# Side-chain swaps in a nanobody against an eL8-family protein

The target is a ribosomal protein eL8/eL30/eS12/Gadd45 domain-containing protein.

Target sequence: MSDLNKLIKAKVKEGKVIMGYGEVLKLLKTQKLKKVVYANNLPADKIKMIEHNSKISKTDIEEYQGNGMDLGLVCGKPFSVGVIAIKGSEK

Starting nanobody, numbered sequentially: QVQLQESGGGLVQAGGSLRLSCAASGRTFSITIMGWFRKAPGKEREFVAAINLRDGRTYYADSVKGRFAFSRDNAKNTVYLQMNSLKPEDTAVYYCVAVRKLSDDDDDYDIEVYWGQGTQVTVSS

Predicted structure:
Amino acid sequence: MSDLNKLIKAKVKEGKVIMGYGEVLKLLKTQKLKKVVYANNLPADKIKMIEHNSKISKTDIEEYQGNGMDLGLVCGKPFSVGVIAIKGSEK
Amino acid sequence: QVQLQESGGGLVQAGGSLRLSCAASGRTFSITIMGWFRKAPGKEREFVAAINLRDGRTYYADSVKGRFAFSRDNAKNTVYLQMNSLKPEDTAVYYCVAVRKLSDDDDDYDIEVYWGQGTQVTVSS
């Protein structure tokens, strides 16, 4: 189990993971987040938008080594998730 | 709505095999994912196996890779989980899950998740 997977699973249990491109993008425009993670099959235009807003908010961003289904499953969801945000940058 | 009917659970000795079945009925058009989660006493529900019905790609939890095998009957909206080399640690209630997605967009919207009632799998040593 990778270090990123361990982090995601822990933060899901803490209720600190927000799922979905639209919701993550909305949050990035108003605050700094601990980390944004996106699936390796996220369309390029969405990656550019998330990267841009992450740079502005000084949020760490990382490509997940898996597709949307892999990312959803690590989050405990039986469906594809293209982007997640982990809250609580101070903690 | 979608109804899921599970079968194939039971008691088996360690090293043995079971085959779980899950048949979806009702409003089954646009089911895009079917799969299995399990819940053991004192543990959180965990992912076991799933198939993306649109591309046929299968997914397995690390703890079951090489021992469990997913298959499907395309004509019947039915999936099977062949469970080989069973261990006492596999003891759990196994829940079938089906996901209906009404749009091709991967963003979170218009997703319906349906769960079966569960079937008990008990692996004795």
């Amino acid at each position: 189990m990778s270090d990123l997977n361990k982090l995601i699973k822990a933060k899901v249990k803490e209720g600190k993971v927000i799922m979905g491109y639209g919701e993550v993008l909305k949050l990035l425009k108003t605050q700094k987040l601990k980390k944004v993670v996106y699936a390796n099959n996220l369309p390029a235009d969405k990656i550019k938008m998330i990267e841009h807003n992450s740079k502005i908010s000084k949020t760490d961003i990382e490509e997940y080594q898996g597709n949307g289904m892999d990312l959803g499953l690590v989050c405990g969801k039986p469906f594809s998730v293209g982007v997640i945000a982990i809250k609580g940058s101070e903690k | 709505q979608v109804q899921l009917q599970e079968s194939g659970g039971g008691l088996v000795q360690a090293g043995g095999s079971l085959r779980l079945s899950c048949a979806a009925s009702g409003r089954t058009f646009s089911i895009t994912i079917m799969g299995w989660f399990r819940k053991a006493p004192g543990k959180e529900r965990e992912f076991v196996a799933a198939i993306n019905l649109r591309d046929g790609r299968t997914y397995y939890a690390d703890s079951v890779k090489g021992r469990f095998a997913f298959s499907r009957d395309n004509a019947k909206n039915t999936v099977y989980l062949q469970m080989n080399s069973l261990k006492p640690e596999d003891t759990a209630v196994y829940y079938c899950v089906a996901v209906r997605k009404l749009s091709d967009d991967d963003d979170d919207y218009d997703i319906e998740v349906y769960w079966g009632q569960g079937t008990q799998v008990t692996v004795s040593s």

All structures and binding effects here, however believable, are computed rather than measured.

## CDR1 and CDR2

What does Thr32→Ile + Thr58→Ile do in the nanobody's CDR1 and CDR2?

Result: Predicted affinity falls sharply. Neither threonine has a steady target contact, and the variant cannot be placed reliably on the target, so contacts offer no explanation. The starting design remains the running best.

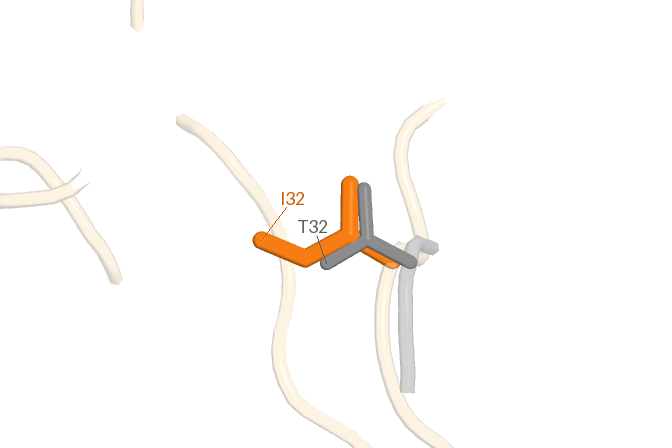
Thr32→Ile overlaid on the earlier pose, with the old side chain gray and the new one orange; target residues, blue in close-ups, are too distant to appear. Each close-up shows one of several predicted models, with close polar atoms joined by dashes; the text counts only contacts that most of the models share.

## CDR3

What happens when Asp107→Leu removes a charge from CDR3?

Result: Predicted affinity is about the same. Aspartate lies against target Tyr21 and forms a salt bridge with Lys46, while leucine touches both. Nonpolar contact may offset the lost charge pair. The swap is not kept.

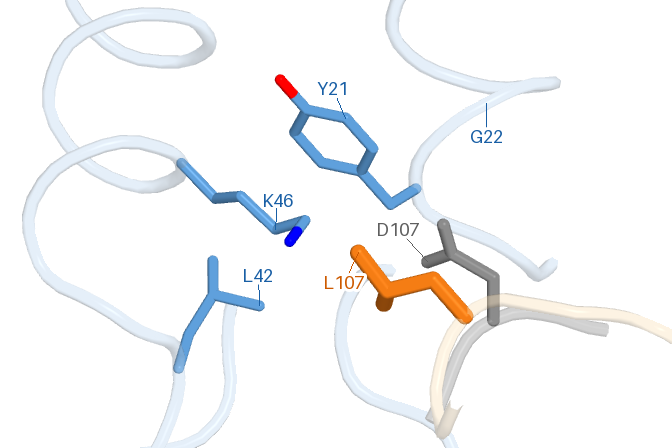
Asp107→Leu beside target Tyr21, Leu42 and Lys46.

Does lengthening a nearby acid with Asp105→Glu matter?

Result: Predicted affinity barely moves, and Asp105 stays. Neither acid holds a steady target contact. Nanobody Tyr109 now meets target Met19, without evident benefit.

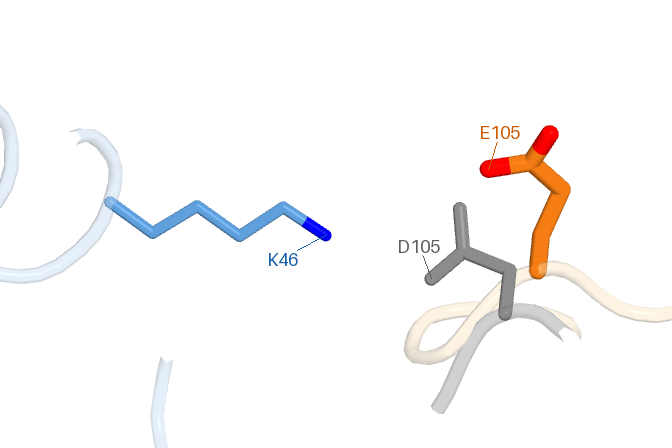
Asp105→Glu near target Lys46.

How does CDR3 respond to Val99→Phe?

Result: There is a large predicted loss. Valine rests on target Pro78, whereas the variant has no dependable binding pose. The ring may be too big for the space valine fills.

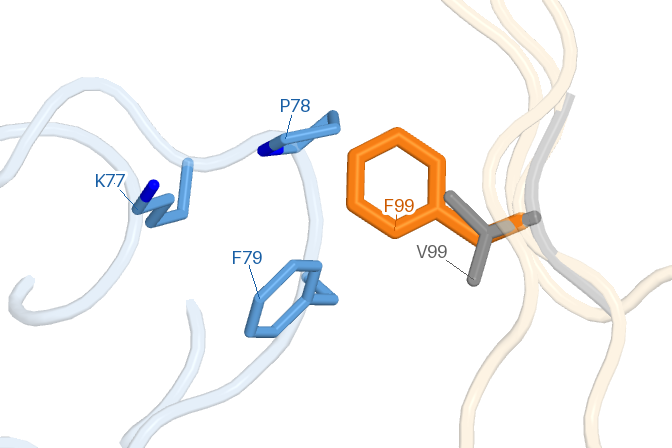
Val99→Phe overlaid on the earlier pose, with target Lys77, Pro78 and Phe79.

What about a ring farther along the loop, with Asp106→Tyr?

Result: Predicted affinity is essentially unchanged. Tyrosine reaches target Pro43 and Lys46, where aspartate had no lasting partner, so added contact is not automatically useful. The starting design is still the running best.

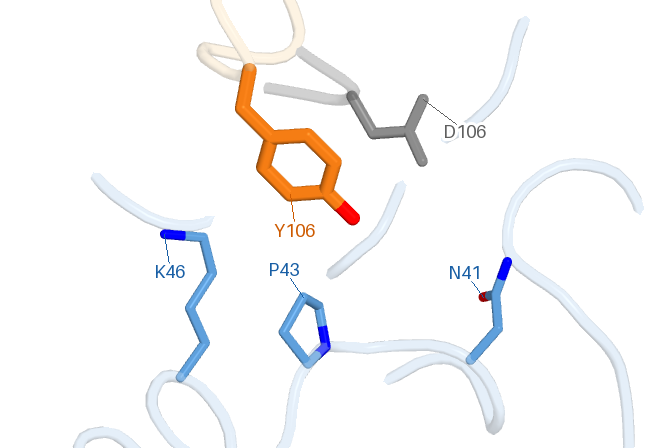
Asp106→Tyr near target Asn41, Pro43 and Lys46, with the old nanobody overlaid on the new pose.

What follows from Tyr109→Ile + Ile111→Val, both in CDR3?

Result: Predicted affinity rises, making this the running best. Tyr109 had no steady contact, but Ile109 lies against target Met19, Gly20 and Phe79, while Val111 preserves the contact with Phe79. Nanobody Asp107 also gains a backbone-to-backbone hydrogen bond with target Tyr21 and packing against Leu42 and Lys46. Smaller aliphatic side chains may seat the loop better on this nonpolar patch, though neither swap can be credited alone.

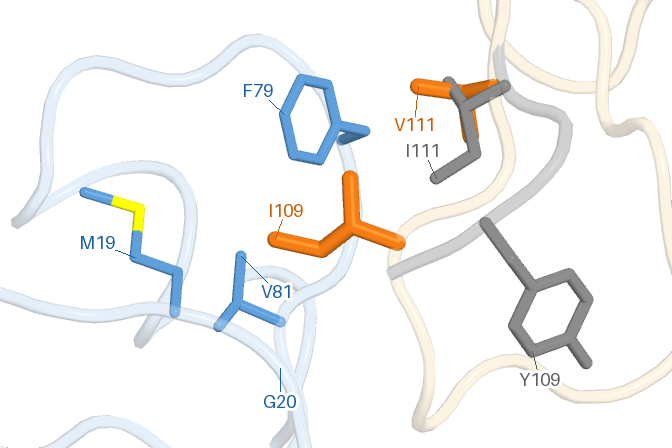
Tyr109→Ile + Ile111→Val by target Met19, Gly20 and Phe79, with the old nanobody overlaid on the new pose.

## CDR2 and the target helix

How does a flexible side chain fare in CDR2, with Tyr59→Met?

Result: Predicted affinity is lower. Methionine keeps tyrosine's contacts with target Met69 and Leu73 but loses its hydrogen bond to Asn67, a plausible cost. The backbone bond between nanobody Asp107 and target Tyr21 also disappears.

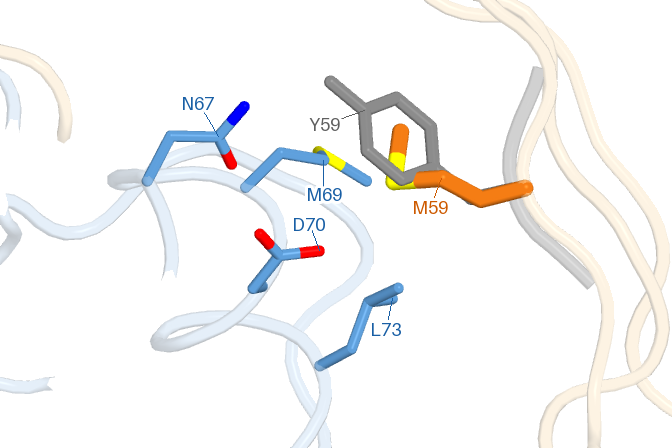
Tyr59→Met among target Asn67, Met69, Asp70 and Leu73.

And a branched one, with Tyr59→Ile?

Result: Predicted affinity falls steeply. Isoleucine retains only target Met69, giving up both Asn67 and Leu73. It lacks the hydroxyl and probably the reach of tyrosine, which stays.

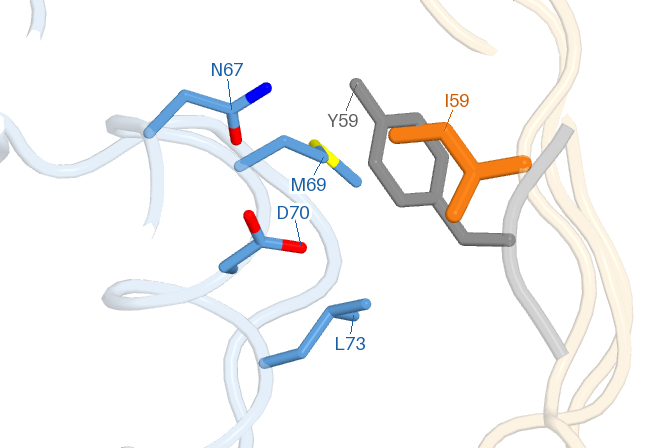
Tyr59→Ile facing target Asn67, Met69, Asp70 and Leu73.

## CDR3 and the target loops

What does Asp107→Leu do now that Ile109 and Val111 are present?

Result: It brings a predicted gain and joins the running best. Aspartate's backbone bond to target Tyr21 and salt bridge to Lys46 go, as does a hydrogen bond from nanobody Asp108 to the target's Gly22 backbone. Leucine keeps target Leu42 and adds Asn41 and Gly82. This swap was neutral earlier, so the changes at 109 and 111 may position the loop where nonpolar packing pays off.

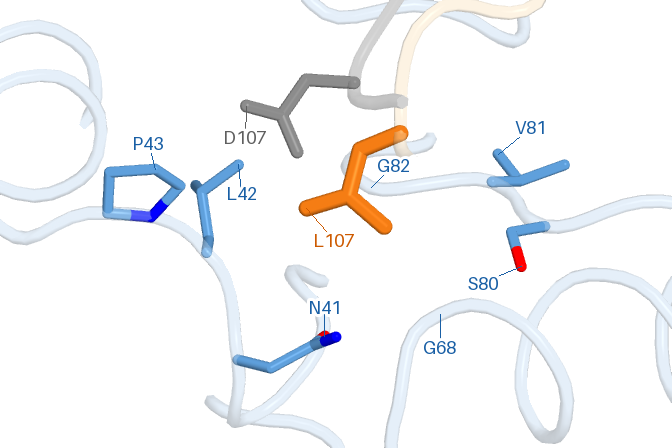
Asp107→Leu among target Asn41, Leu42, Pro43 and Gly82.

What is the effect of Val99→Trp in the same loop?

Result: Predicted affinity is far lower. Valine's contact with target Pro78 gives way to a complex that cannot be modelled with confidence. As with phenylalanine, crowding is a likely cause.

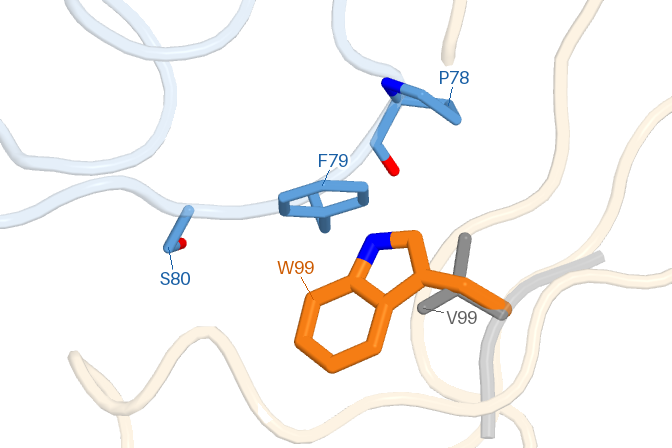
Val99→Trp beside target Pro78, Phe79 and Ser80.

## Around target Met69, Leu73 and Pro78

How does Ile33→Val + Thr58→Ile fare in CDR1 and CDR2?

Result: Predicted affinity is higher, and both swaps carry forward. Val33 keeps target Met69 but releases Phe79, and neither residue at 58 makes steady contact. Nanobody Leu107 trades target Asn41 and Leu42 for Lys46, which loses a salt bridge to nanobody Asp105. These contacts do not explain the gain. Since Ile58 is acceptable here, Thr32→Ile becomes the likelier cause of the first variant's loss.

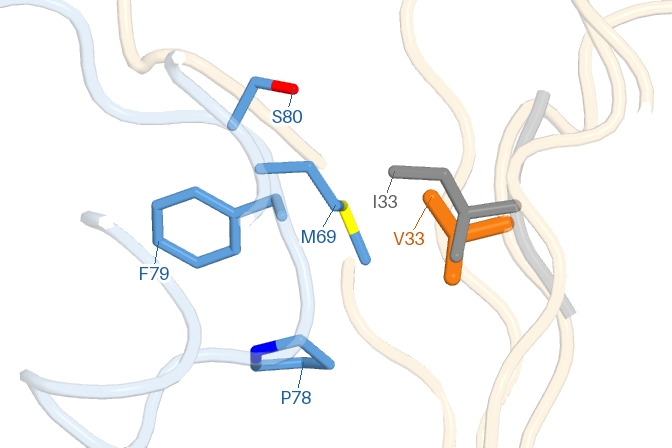
Ile33→Val near target Met69, Pro78 and Phe79.

What does Tyr59→Val do to this running best?

Result: The predicted loss is large. Valine touches target Leu73 but misses Met69 and the Asn67 hydrogen bond, again suggesting too little reach. Nanobody Arg57 picks up bonds to target Asn67 and Asp70, and nanobody Ile109 meets target Gly20, apparently without compensating.

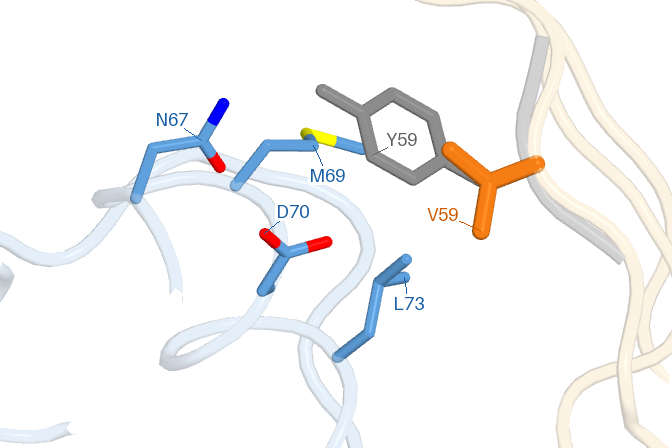
Tyr59→Val opposite target Asn67, Met69, Asp70 and Leu73.

What comes of Arg57→Leu + Val97→Phe, in CDR2 and CDR3?

Result: Predicted affinity falls. Arginine only grazes target Asn67 and Asp70, and leucine grazes Asn67 alone. Phe97 keeps valine's contact with target Pro78, and nanobody Val99 gains target Phe79. However, framework residues Phe37 and Glu44 lose target Gly76 and Lys13, respectively. The ring may nudge the framework away, but the swaps' effects cannot be separated.

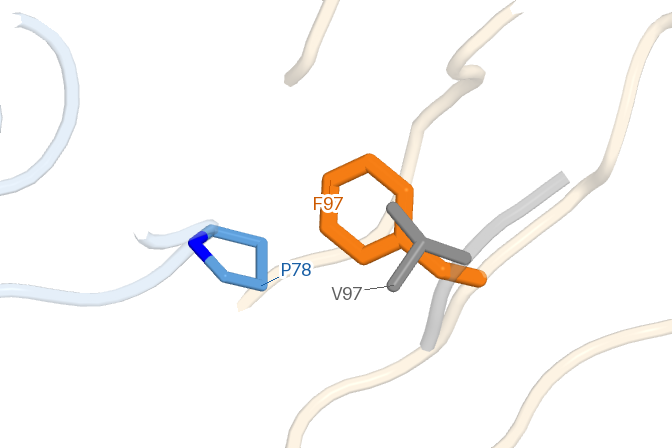
Val97→Phe next to target Pro78.

How does Val113→Tyr, late in CDR3, compare?

Result: Predicted affinity is much lower. Valine spans target Pro78 and Phe79, while tyrosine holds only Phe79, suggesting that a compact side chain fits better. Nanobody Asp105 regains its salt bridge to target Lys46, and nanobody Leu107 shifts back to target Asn41 and Leu42, seemingly to little avail.

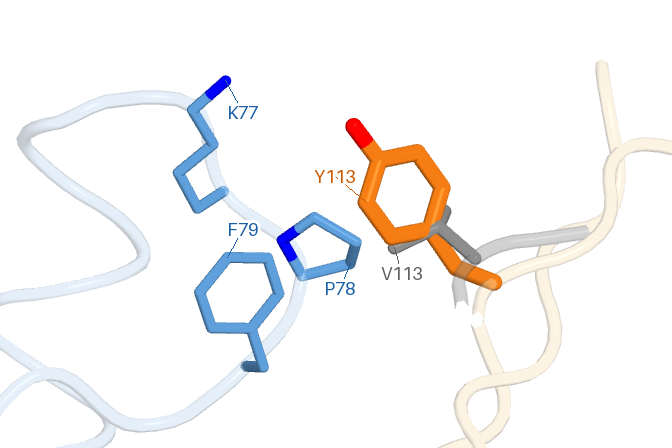
Val113→Tyr alongside target Lys77, Pro78 and Phe79.

What happens with Ala50→Val at the start of CDR2?

Result: Predicted affinity rises, giving a new running best. Alanine merely brushes target Met69, whereas valine sits against Leu73, probably filling a small hydrophobic gap beside the helix. Nanobody Tyr59 and Leu107 also gain contacts with target Asp70 and Leu42, respectively.

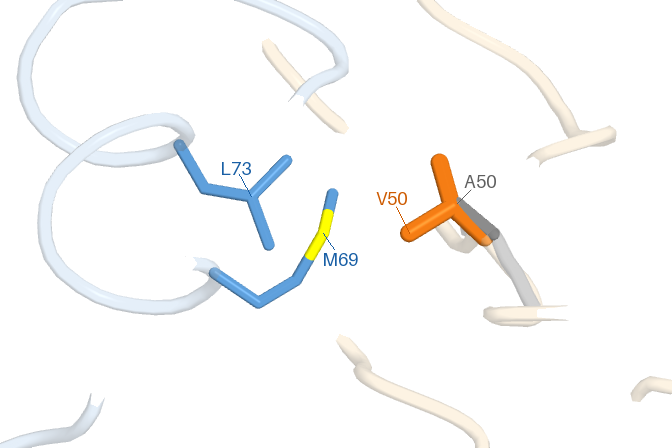
Ala50→Val with target Met69 and Leu73.

Does adding a hydroxyl to CDR1 with Val33→Thr make a difference?

Result: Predicted affinity holds about level, so Val33 stays. Packing against target Met69 is exchanged for a hydrogen bond to the Pro78 backbone, perhaps an even trade. Elsewhere, nanobody Tyr59 loses target Asp70, and target Lys46 pairs with nanobody Asp105 as Leu107 leaves it for target Asn41 and Gly82.

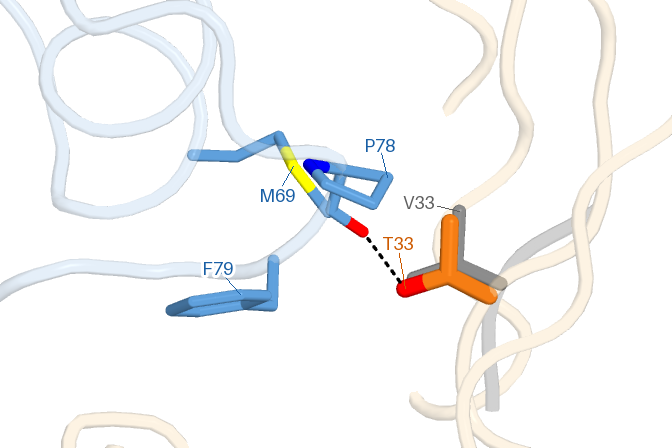
Val33→Thr near target Met69, Pro78 and Phe79.

What does enlarging CDR3 side chains with Val99→Ile + Ile109→Phe do?

Result: A large predicted loss follows. Ile99 keeps target Pro78 and adds Phe79. Phe109 keeps target Met19 but exchanges Phe79 for Gly20 and Val81, while nanobody Val113 loses target Pro78. Extra bulk may disturb this closely packed cluster, though either swap could be responsible.

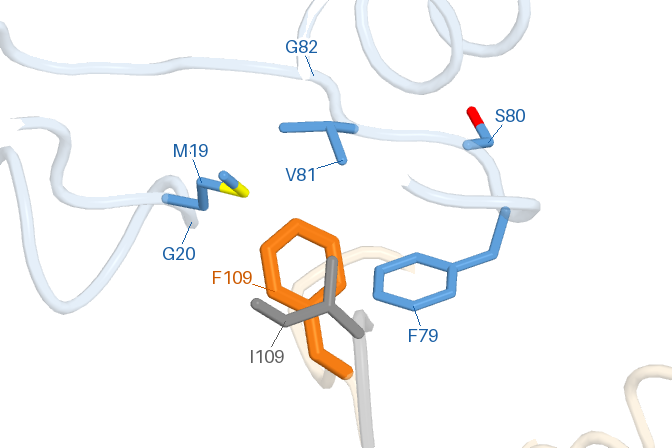
Ile109→Phe among target Met19, Gly20, Phe79 and Val81.

## The whole interface

The overall best design carries Ile33→Val + Ala50→Val + Thr58→Ile + Asp107→Leu + Tyr109→Ile + Ile111→Val. Its predicted affinity is far higher than the starting design's, and its interface is modelled with confidence.

Final sequence: QVQLQESGGGLVQAGGSLRLSCAASGRTFSITVMGWFRKAPGKEREFVAVINLRDGRIYYADSVKGRFAFSRDNAKNTVYLQMNSLKPEDTAVYYCVAVRKLSDDDLDIDVEVYWGQGTQVTVSS

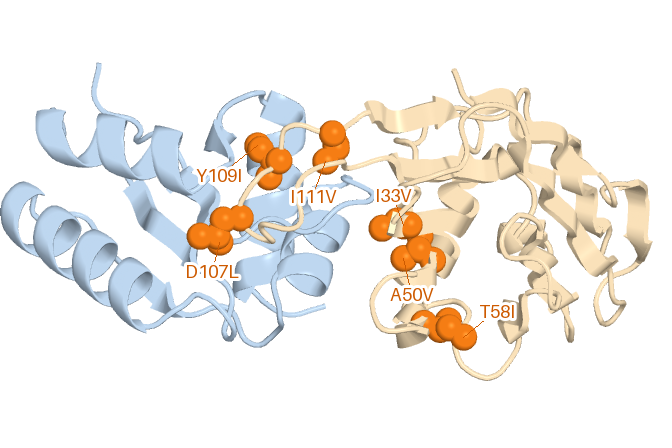
The final complex, with the target pale blue, the nanobody pale orange and side chains that differ from the start as orange spheres.

Around target Pro78 and Phe79, the predictions favor compact aliphatic side chains: valines at nanobody positions 97, 99, 111 and 113, with Ile109 bridging to target Met19. Once Ile109 and Val111 are present, they also favor leucine at 107, against target Tyr21, Leu42 and Lys46.

Along the target helix bearing Met69 and Leu73, they favor nanobody Tyr59, which combines ring packing with a hydrogen bond to target Asn67. Nanobody Val33, Phe47 and Val50 complete this patch, and threonine serves about equally at 33.

The predictions argue against aromatic bulk at 99 and 113, and against trading Tyr59 for methionine, isoleucine or valine. Phenylalanine at 97 or 109 and isoleucine at 32 are also suspect, though each appears only alongside another swap.